# Designing a minibinder against TsaE

The target was the tRNA threonylcarbamoyladenosine biosynthesis protein TsaE, from Aerococcaceae.

Target sequence: MRIRTTSHAETQQVAKLLAQYIQPGMVIRLDGPLGAGKTTFTQGFAQGLGITRRVNSPTYTIVKQYPIPDKNFELIHMDAYRLEQGGAESLDIDAVLSPDAITFIEWAQFIEGYLPEDYLMIQLNPLDSTTREITIKPCGNSLKYDNVIAMIEDAVEERGLI

Starting binder sequence: SPLLEAFRELARDAFAAAESMDEDEREDLFDELFELMKTVIAAQEDPEVKAELRAFFDRVIERYEEFLERHQ

Modelled complex:
């Protein structure tokens, strides 16, 4: 599905809405060029999970865990940038891809061989100075990601965001 | 290299600006700086330029961690 936004606030709103349909054990890959709104989307997504602290890319630590208020699962935020030349084999990948967490991955092209067969891909593209396109698609053959996308599409349409 | 000089100037300006910022503003500033530096480095095809910029970026990250310790 594709969603067009015309402001920072609108991109954040879409990310916040999307997060309400993501369940533990799901893996989200976020892609986009510089200026596409990845930081805005990430903040909105975290807010949608009920996380009130700021969520920034864990460039140095690679992985950061955020407790979700009133839930028995967490957000795992990963930035794979530093893994371009290897090192992913020394990570506890089972902990990163935990069935008891939502895993949100930036720079995932550097760990493609470690990604699960099925995940949700979100791609941000700038169309002009204020307009962004959010593409949301399943990777693999998982019915759960197809169903999540269908629920998100209904919610976005109901709110007049498409 | 011209890119290394640009990185040095950006880092200098960011650390200078951060002295007068609150914690949230600092986190946003350095998130943007790091995303810019990561993007430029990942796009380099010349392995010597790429290695040079990566080494500098590692030093920027280290300096940022020291900065956070001083401002806790």

All structures and binding outcomes described here were computed rather than measured.

## Helix 1 and the edge near target Y81 and E84

The first variant, E9R, was predicted to be harmless, and the starting design remained the reference. Neither glutamate nor arginine at this position in binder helix 1 made a lasting contact with the target, which probably explains why reversing the charge mattered so little.

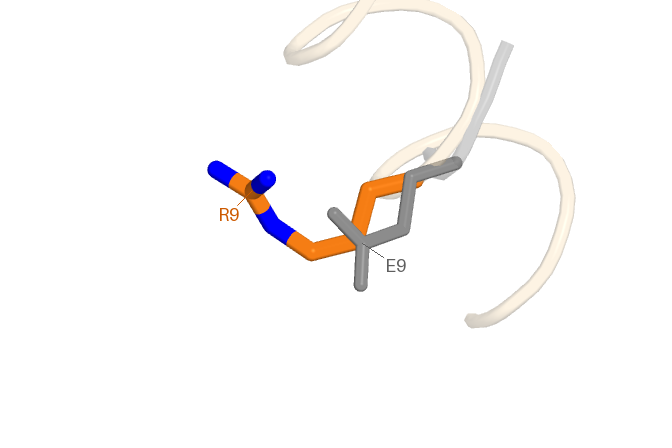
Binder change E9R, with no target residue near enough to draw; close-ups show the old side chain in gray, the new one in orange and target residues in blue. Only one of the repeated predictions is pictured each time, with dashes for its possible hydrogen bonds; the description keeps to bonds found in a majority of the models.

R54Q, in binder helix 3, left predicted binding about the same and was not kept. The arginine had formed a salt bridge with target E84 and had both hydrogen-bonded to and rested against target Q85. Glutamine instead made a hydrogen bond to target Y81. Elsewhere, binder D28 gained one to target N56, so new polar contacts may have offset those lost.

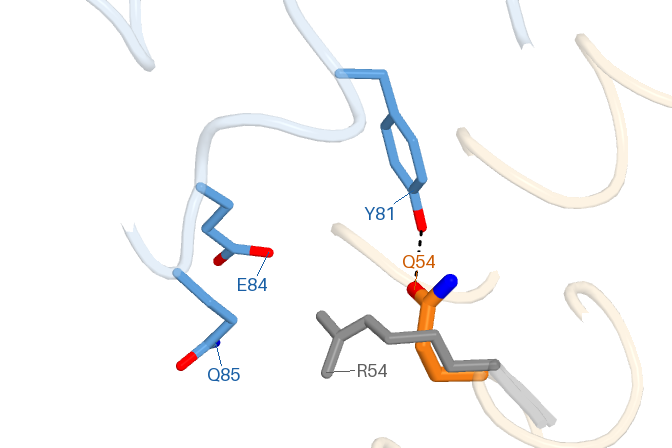
Binder change R54Q, with target Y81, E84 and Q85.

I41F, in binder helix 2, gave a poorer predicted binder and was dropped. Isoleucine had only grazed target Y81, whereas phenylalanine lay against both Y81 and E84, and binder R54 lost its hydrogen bond to target Q85. A bulky nonpolar ring beside the charged E84 may have disturbed this polar edge, despite the added contact.

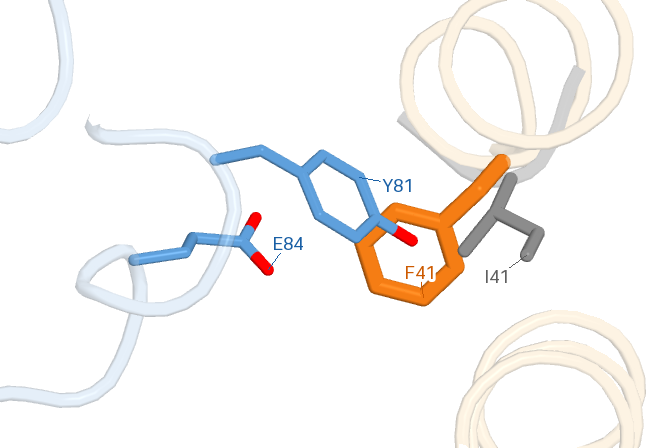
Binder change I41F, with target Y81 and E84.

## The center, around target T59, Y60 and Y81

Changing the binder's K38 in helix 2 to serine (K38S) was predicted to destabilize the complex, so lysine stayed. It had stretched along target T59, Y81 and W107, with a hydrogen bond to T59 and a salt bridge to target D79. Serine retained only the Y81 contact. The binder also shifted, and its E35 lost a salt bridge to the target's own K38. Lysine's long stem and charged tip seem to have helped hold the helix in place.

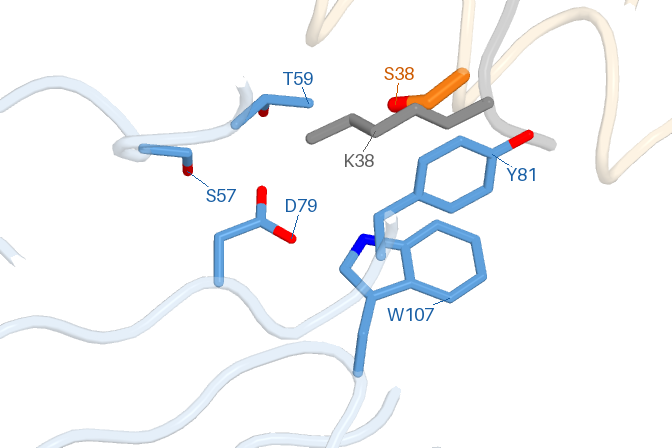
Binder change K38S, with target S57, T59, D79, Y81 and W107.

The F57Y variant, in binder helix 3, was a far poorer predicted binder and was discarded. Phenylalanine had sat against target T59 and Y81. With tyrosine, the binder could not be placed reliably, so there were no new contacts to interpret. One possibility is that the site offered the added hydroxyl neither room nor a hydrogen-bond partner.

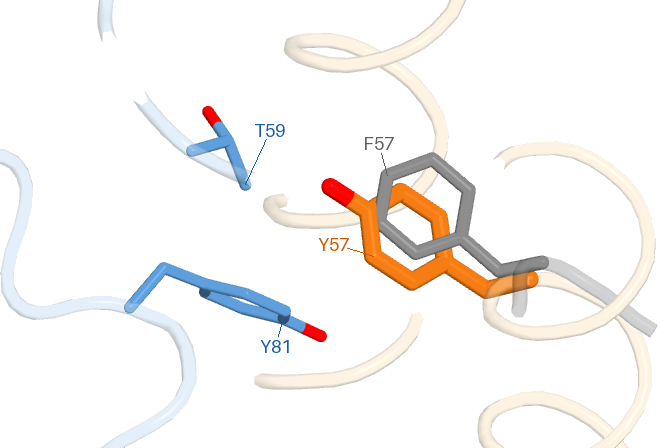
Binder change F57Y, with target T59 and Y81.

One turn along the same helix, I61E was predicted to be very harmful and was not adopted. The binder's isoleucine had leaned on the ring of target Y60, and the variant yielded no trustworthy arrangement of the complex. Replacing a nonpolar contact with a carboxylate, which is costly to remove from water, is a plausible cause.

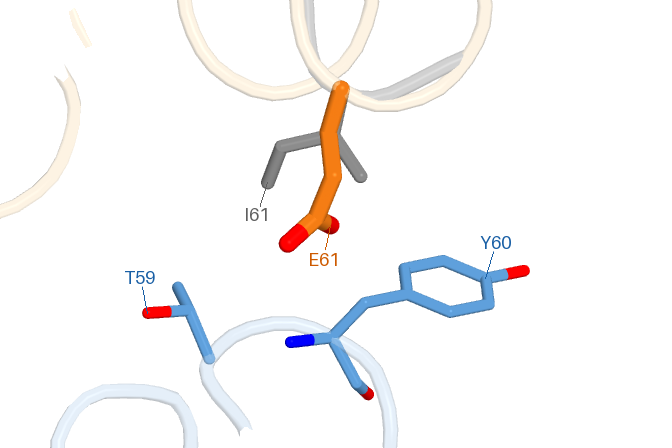
Binder change I61E, laid onto the earlier design's pose, with target T59 and Y60.

E27Q in binder helix 2 and F57V in helix 3 were together predicted to destabilize the complex, and neither was kept. Q27 settled against target R54 and N56, which the glutamate had only brushed, and binder D58 gained a salt bridge to target R82. Valine, however, lost the ring's contacts with target T59 and Y81. That loss would fit the sensitivity seen with F57Y, although this variant could not separate the two changes.

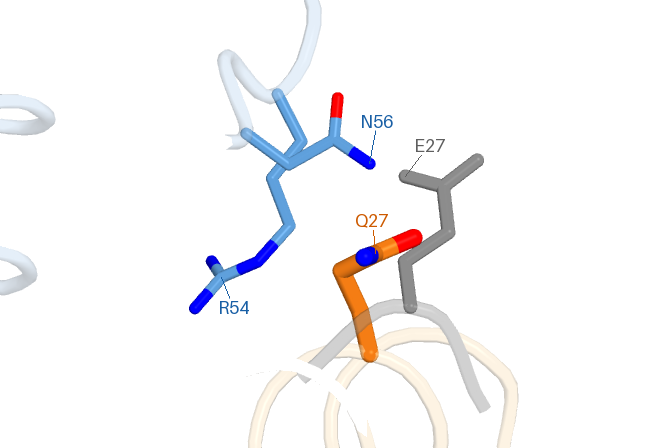
Binder change E27Q, with target R54 and N56.

## The binder's loop and the far end of helix 3

E45D made no real difference to predicted binding, and the reference stood. This residue lay in the loop between binder helices 2 and 3, where neither acid engaged the target consistently. The change preserved the charge and removed no contact.

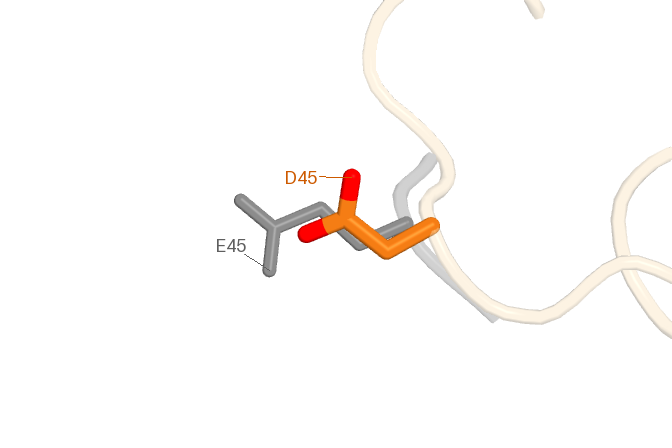
Binder change E45D, with no target residue close enough to show.

The same shortening in binder helix 3, E65D, was predicted to be harmless and was not carried forward. Glutamate had just reached target Y60, while aspartate made no persistent contact. So faint an interaction apparently contributed little.

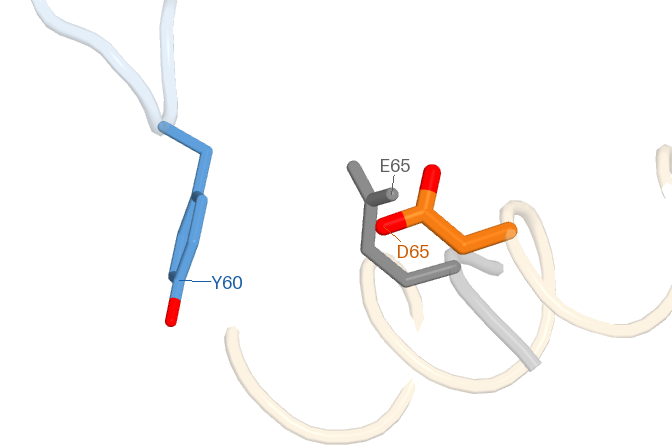
Binder change E65D, with target Y60.

## Along binder helix 2

The binder change T39H was predicted to stabilize the complex, and this variant became the reference. Threonine had scarcely reached target L34 and W107. Histidine fitted against both, extended to target P33 and hydrogen-bonded to target K38. Its flat, partly polar ring probably suited a patch of nonpolar side chains with a lysine nearby. Elsewhere, binder E65 came to rest on target Y60, and binder R54 lost its hydrogen bond to target Q85.

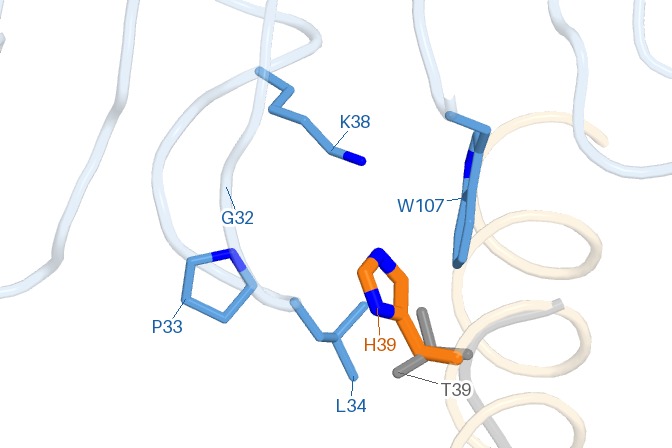
Binder change T39H, with target G32, P33, L34, K38 and W107.

Against this new reference, F34H was predicted to be neutral and was not retained. The binder's phenylalanine had made only glancing contact with target T59, and histidine had no regular partner. Unlike binder F57, this ring appeared to have little contact to lose.

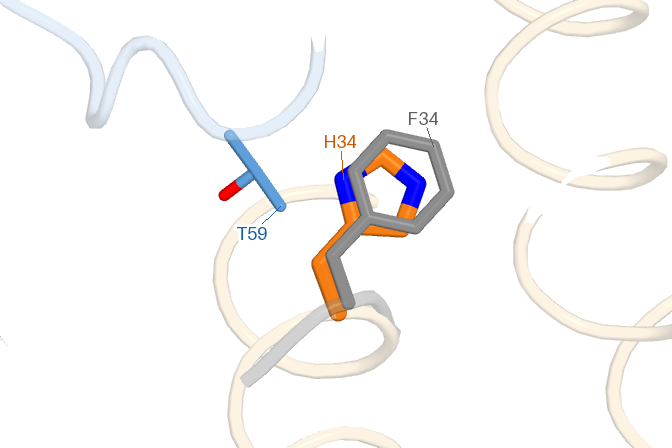
Binder change F34H, with target T59.

D31L produced a poorer predicted binder, leaving the reference unchanged. The binder's aspartate had lain against target N56 and hydrogen-bonded to the backbone of target S57. Leucine gave up both interactions for contact with target T39. Its side chain cannot form hydrogen bonds, which suggests that polar pairing mattered more here than nonpolar bulk.

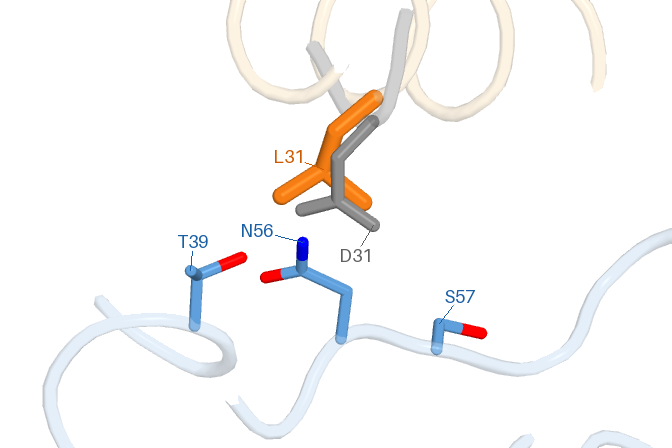
Binder change D31L, with target T39, N56 and S57.

Removing a binder side chain with D24G was predicted to be harmless, though the change was not kept. In this reference the aspartate only skimmed target R54, and glycine did the same. Glycine often weakens helices, but no such cost was evident in the predicted binding.

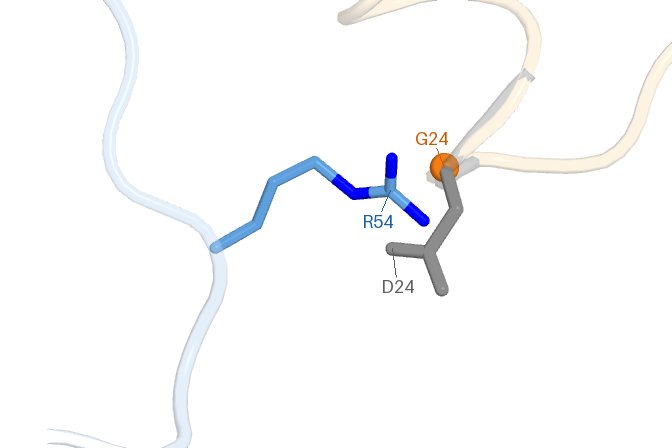
Binder change D24G, with target R54.

## Facing the target's N56 to Y60 stretch

E65D, now made alongside H39, again left predicted binding about level and was set aside. This time both the binder's glutamate and the shorter aspartate rested against target Y60. The length of the acidic side chain seemed unimportant in either background.

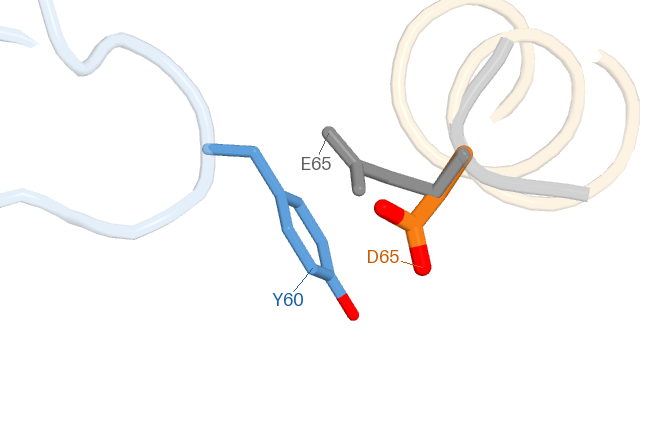
Binder change E65D, with target Y60.

The combination of E35Q in binder helix 2 and I61A in helix 3 was predicted to be harmful and was dropped. E35 had formed a salt bridge with target K38 while sitting near the like charges of target D79 and E106. Glutamine exchanged that mix of attraction and repulsion for a hydrogen bond to target S57. A61 still touched target Y60, now joined by binder E62. The lost salt bridge, the smaller nonpolar side chain or both could have been responsible.

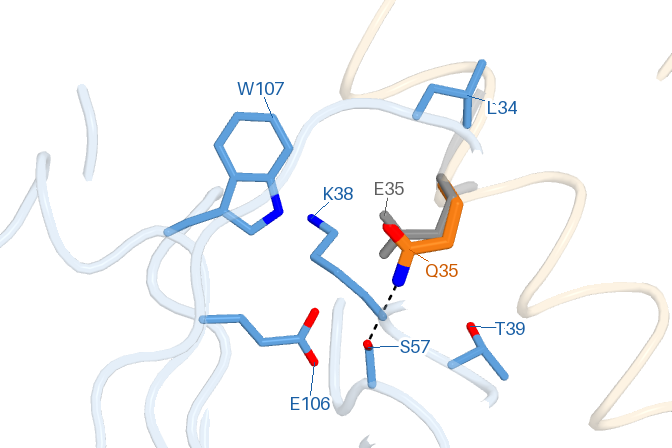
Binder change E35Q, with target L34, K38, T39, S57, E106 and W107.

E65V gave a better predicted binder and joined T39H in the reference. Binder position 65 lay against target Y60 both before and after, so the contacts alone did not explain the gain. Since exchanging one acid for another had twice made no difference, the tyrosine ring may simply have favored an uncharged, nonpolar neighbor.

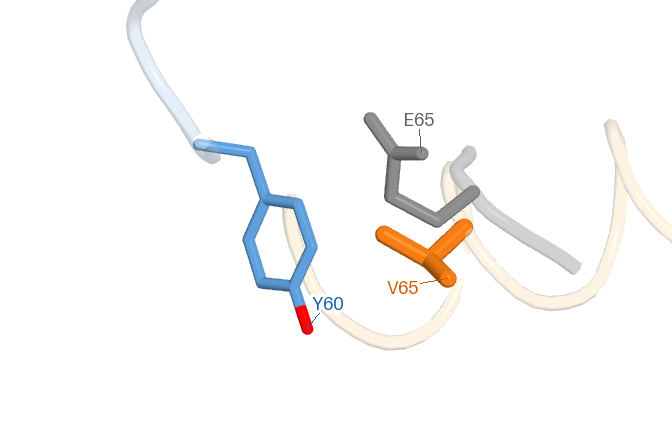
Binder change E65V, with target Y60.

Made together, D31N in binder helix 2 and I61L in helix 3 were predicted to be helpful, and both entered the reference. Asparagine shed the negative charge while keeping what aspartate had at this stage: hydrogen bonds to target T39 and the S57 backbone, and contact with N56. Leucine preserved isoleucine's contacts with target Y60 and R82 and also reached T59. Binder E35 gained a hydrogen bond to target S57 as well. Reduced charge or a closer nonpolar fit may have helped, but neither change was tested alone.

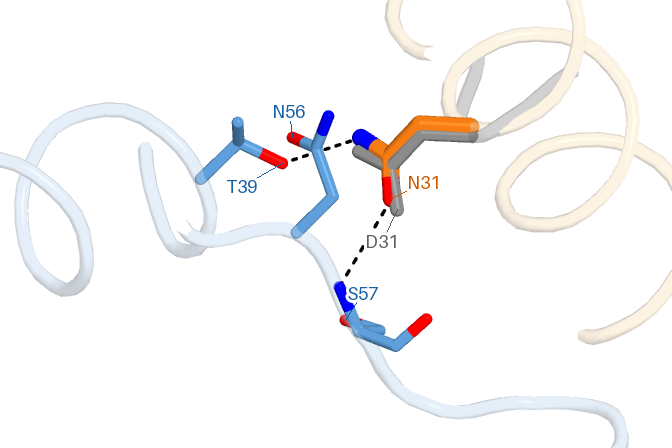
Binder change D31N, with target T39, N56 and S57.

## Beside target W107

With A42T, in binder helix 2, the predicted stability of the complex was essentially unchanged, and alanine stayed. Both residues sat against target W107, and threonine's extra methyl and hydroxyl found no new partner. Binder E35 lost its hydrogen bond to target S57 without an evident net cost.

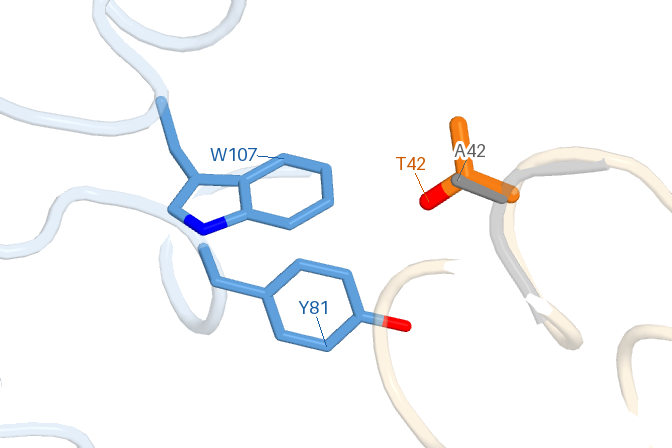
Binder change A42T, with target Y81 and W107.

## The whole interface

The best design overall carried D31N, T39H, I61L and E65V. It was a far better predicted binder than the starting design, and its interface was modelled with confidence.

Final binder sequence: SPLLEAFRELARDAFAAAESMDEDEREDLFNELFELMKHVIAAQEDPEVKAELRAFFDRVLERYVEFLERHQ

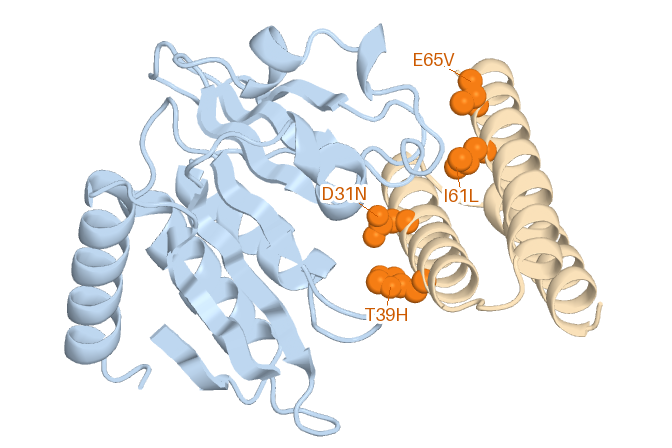
The final complex, with the target in pale blue, the binder in pale orange and the side chains that differ from the start as orange spheres.

On binder helix 2, the predictions favored lysine at 38, long enough to lie along target T59, Y81 and W107 and pair with D79. They favored histidine over threonine at binder position 39, covering target P33, L34 and W107; its hydrogen bond to target K38 did not persist in the final model. Binder position 31 suited a small polar residue, asparagine or aspartate, able to hydrogen-bond to target T39 and the S57 backbone.

On binder helix 3, they favored a nonpolar stripe: F57 against target T59 and Y81, leucine or isoleucine at 61 against target Y60 and R82, and valine at 65 against the same Y60. Salt bridges flanked this center, from binder D28 to target R54 and from binder K50 and R54 to target E84, although glutamine was tolerated at binder position 54.

The predictions argued against a short side chain at binder position 38, tyrosine at 57, an acid at 61, leucine at 31 and phenylalanine at 41. Shrinking 57 or 61 was also suspect, though each was tried only in a pair. Single changes at binder positions 9, 24, 34 and 45, which had little or no target contact when tested, offered no predicted gain.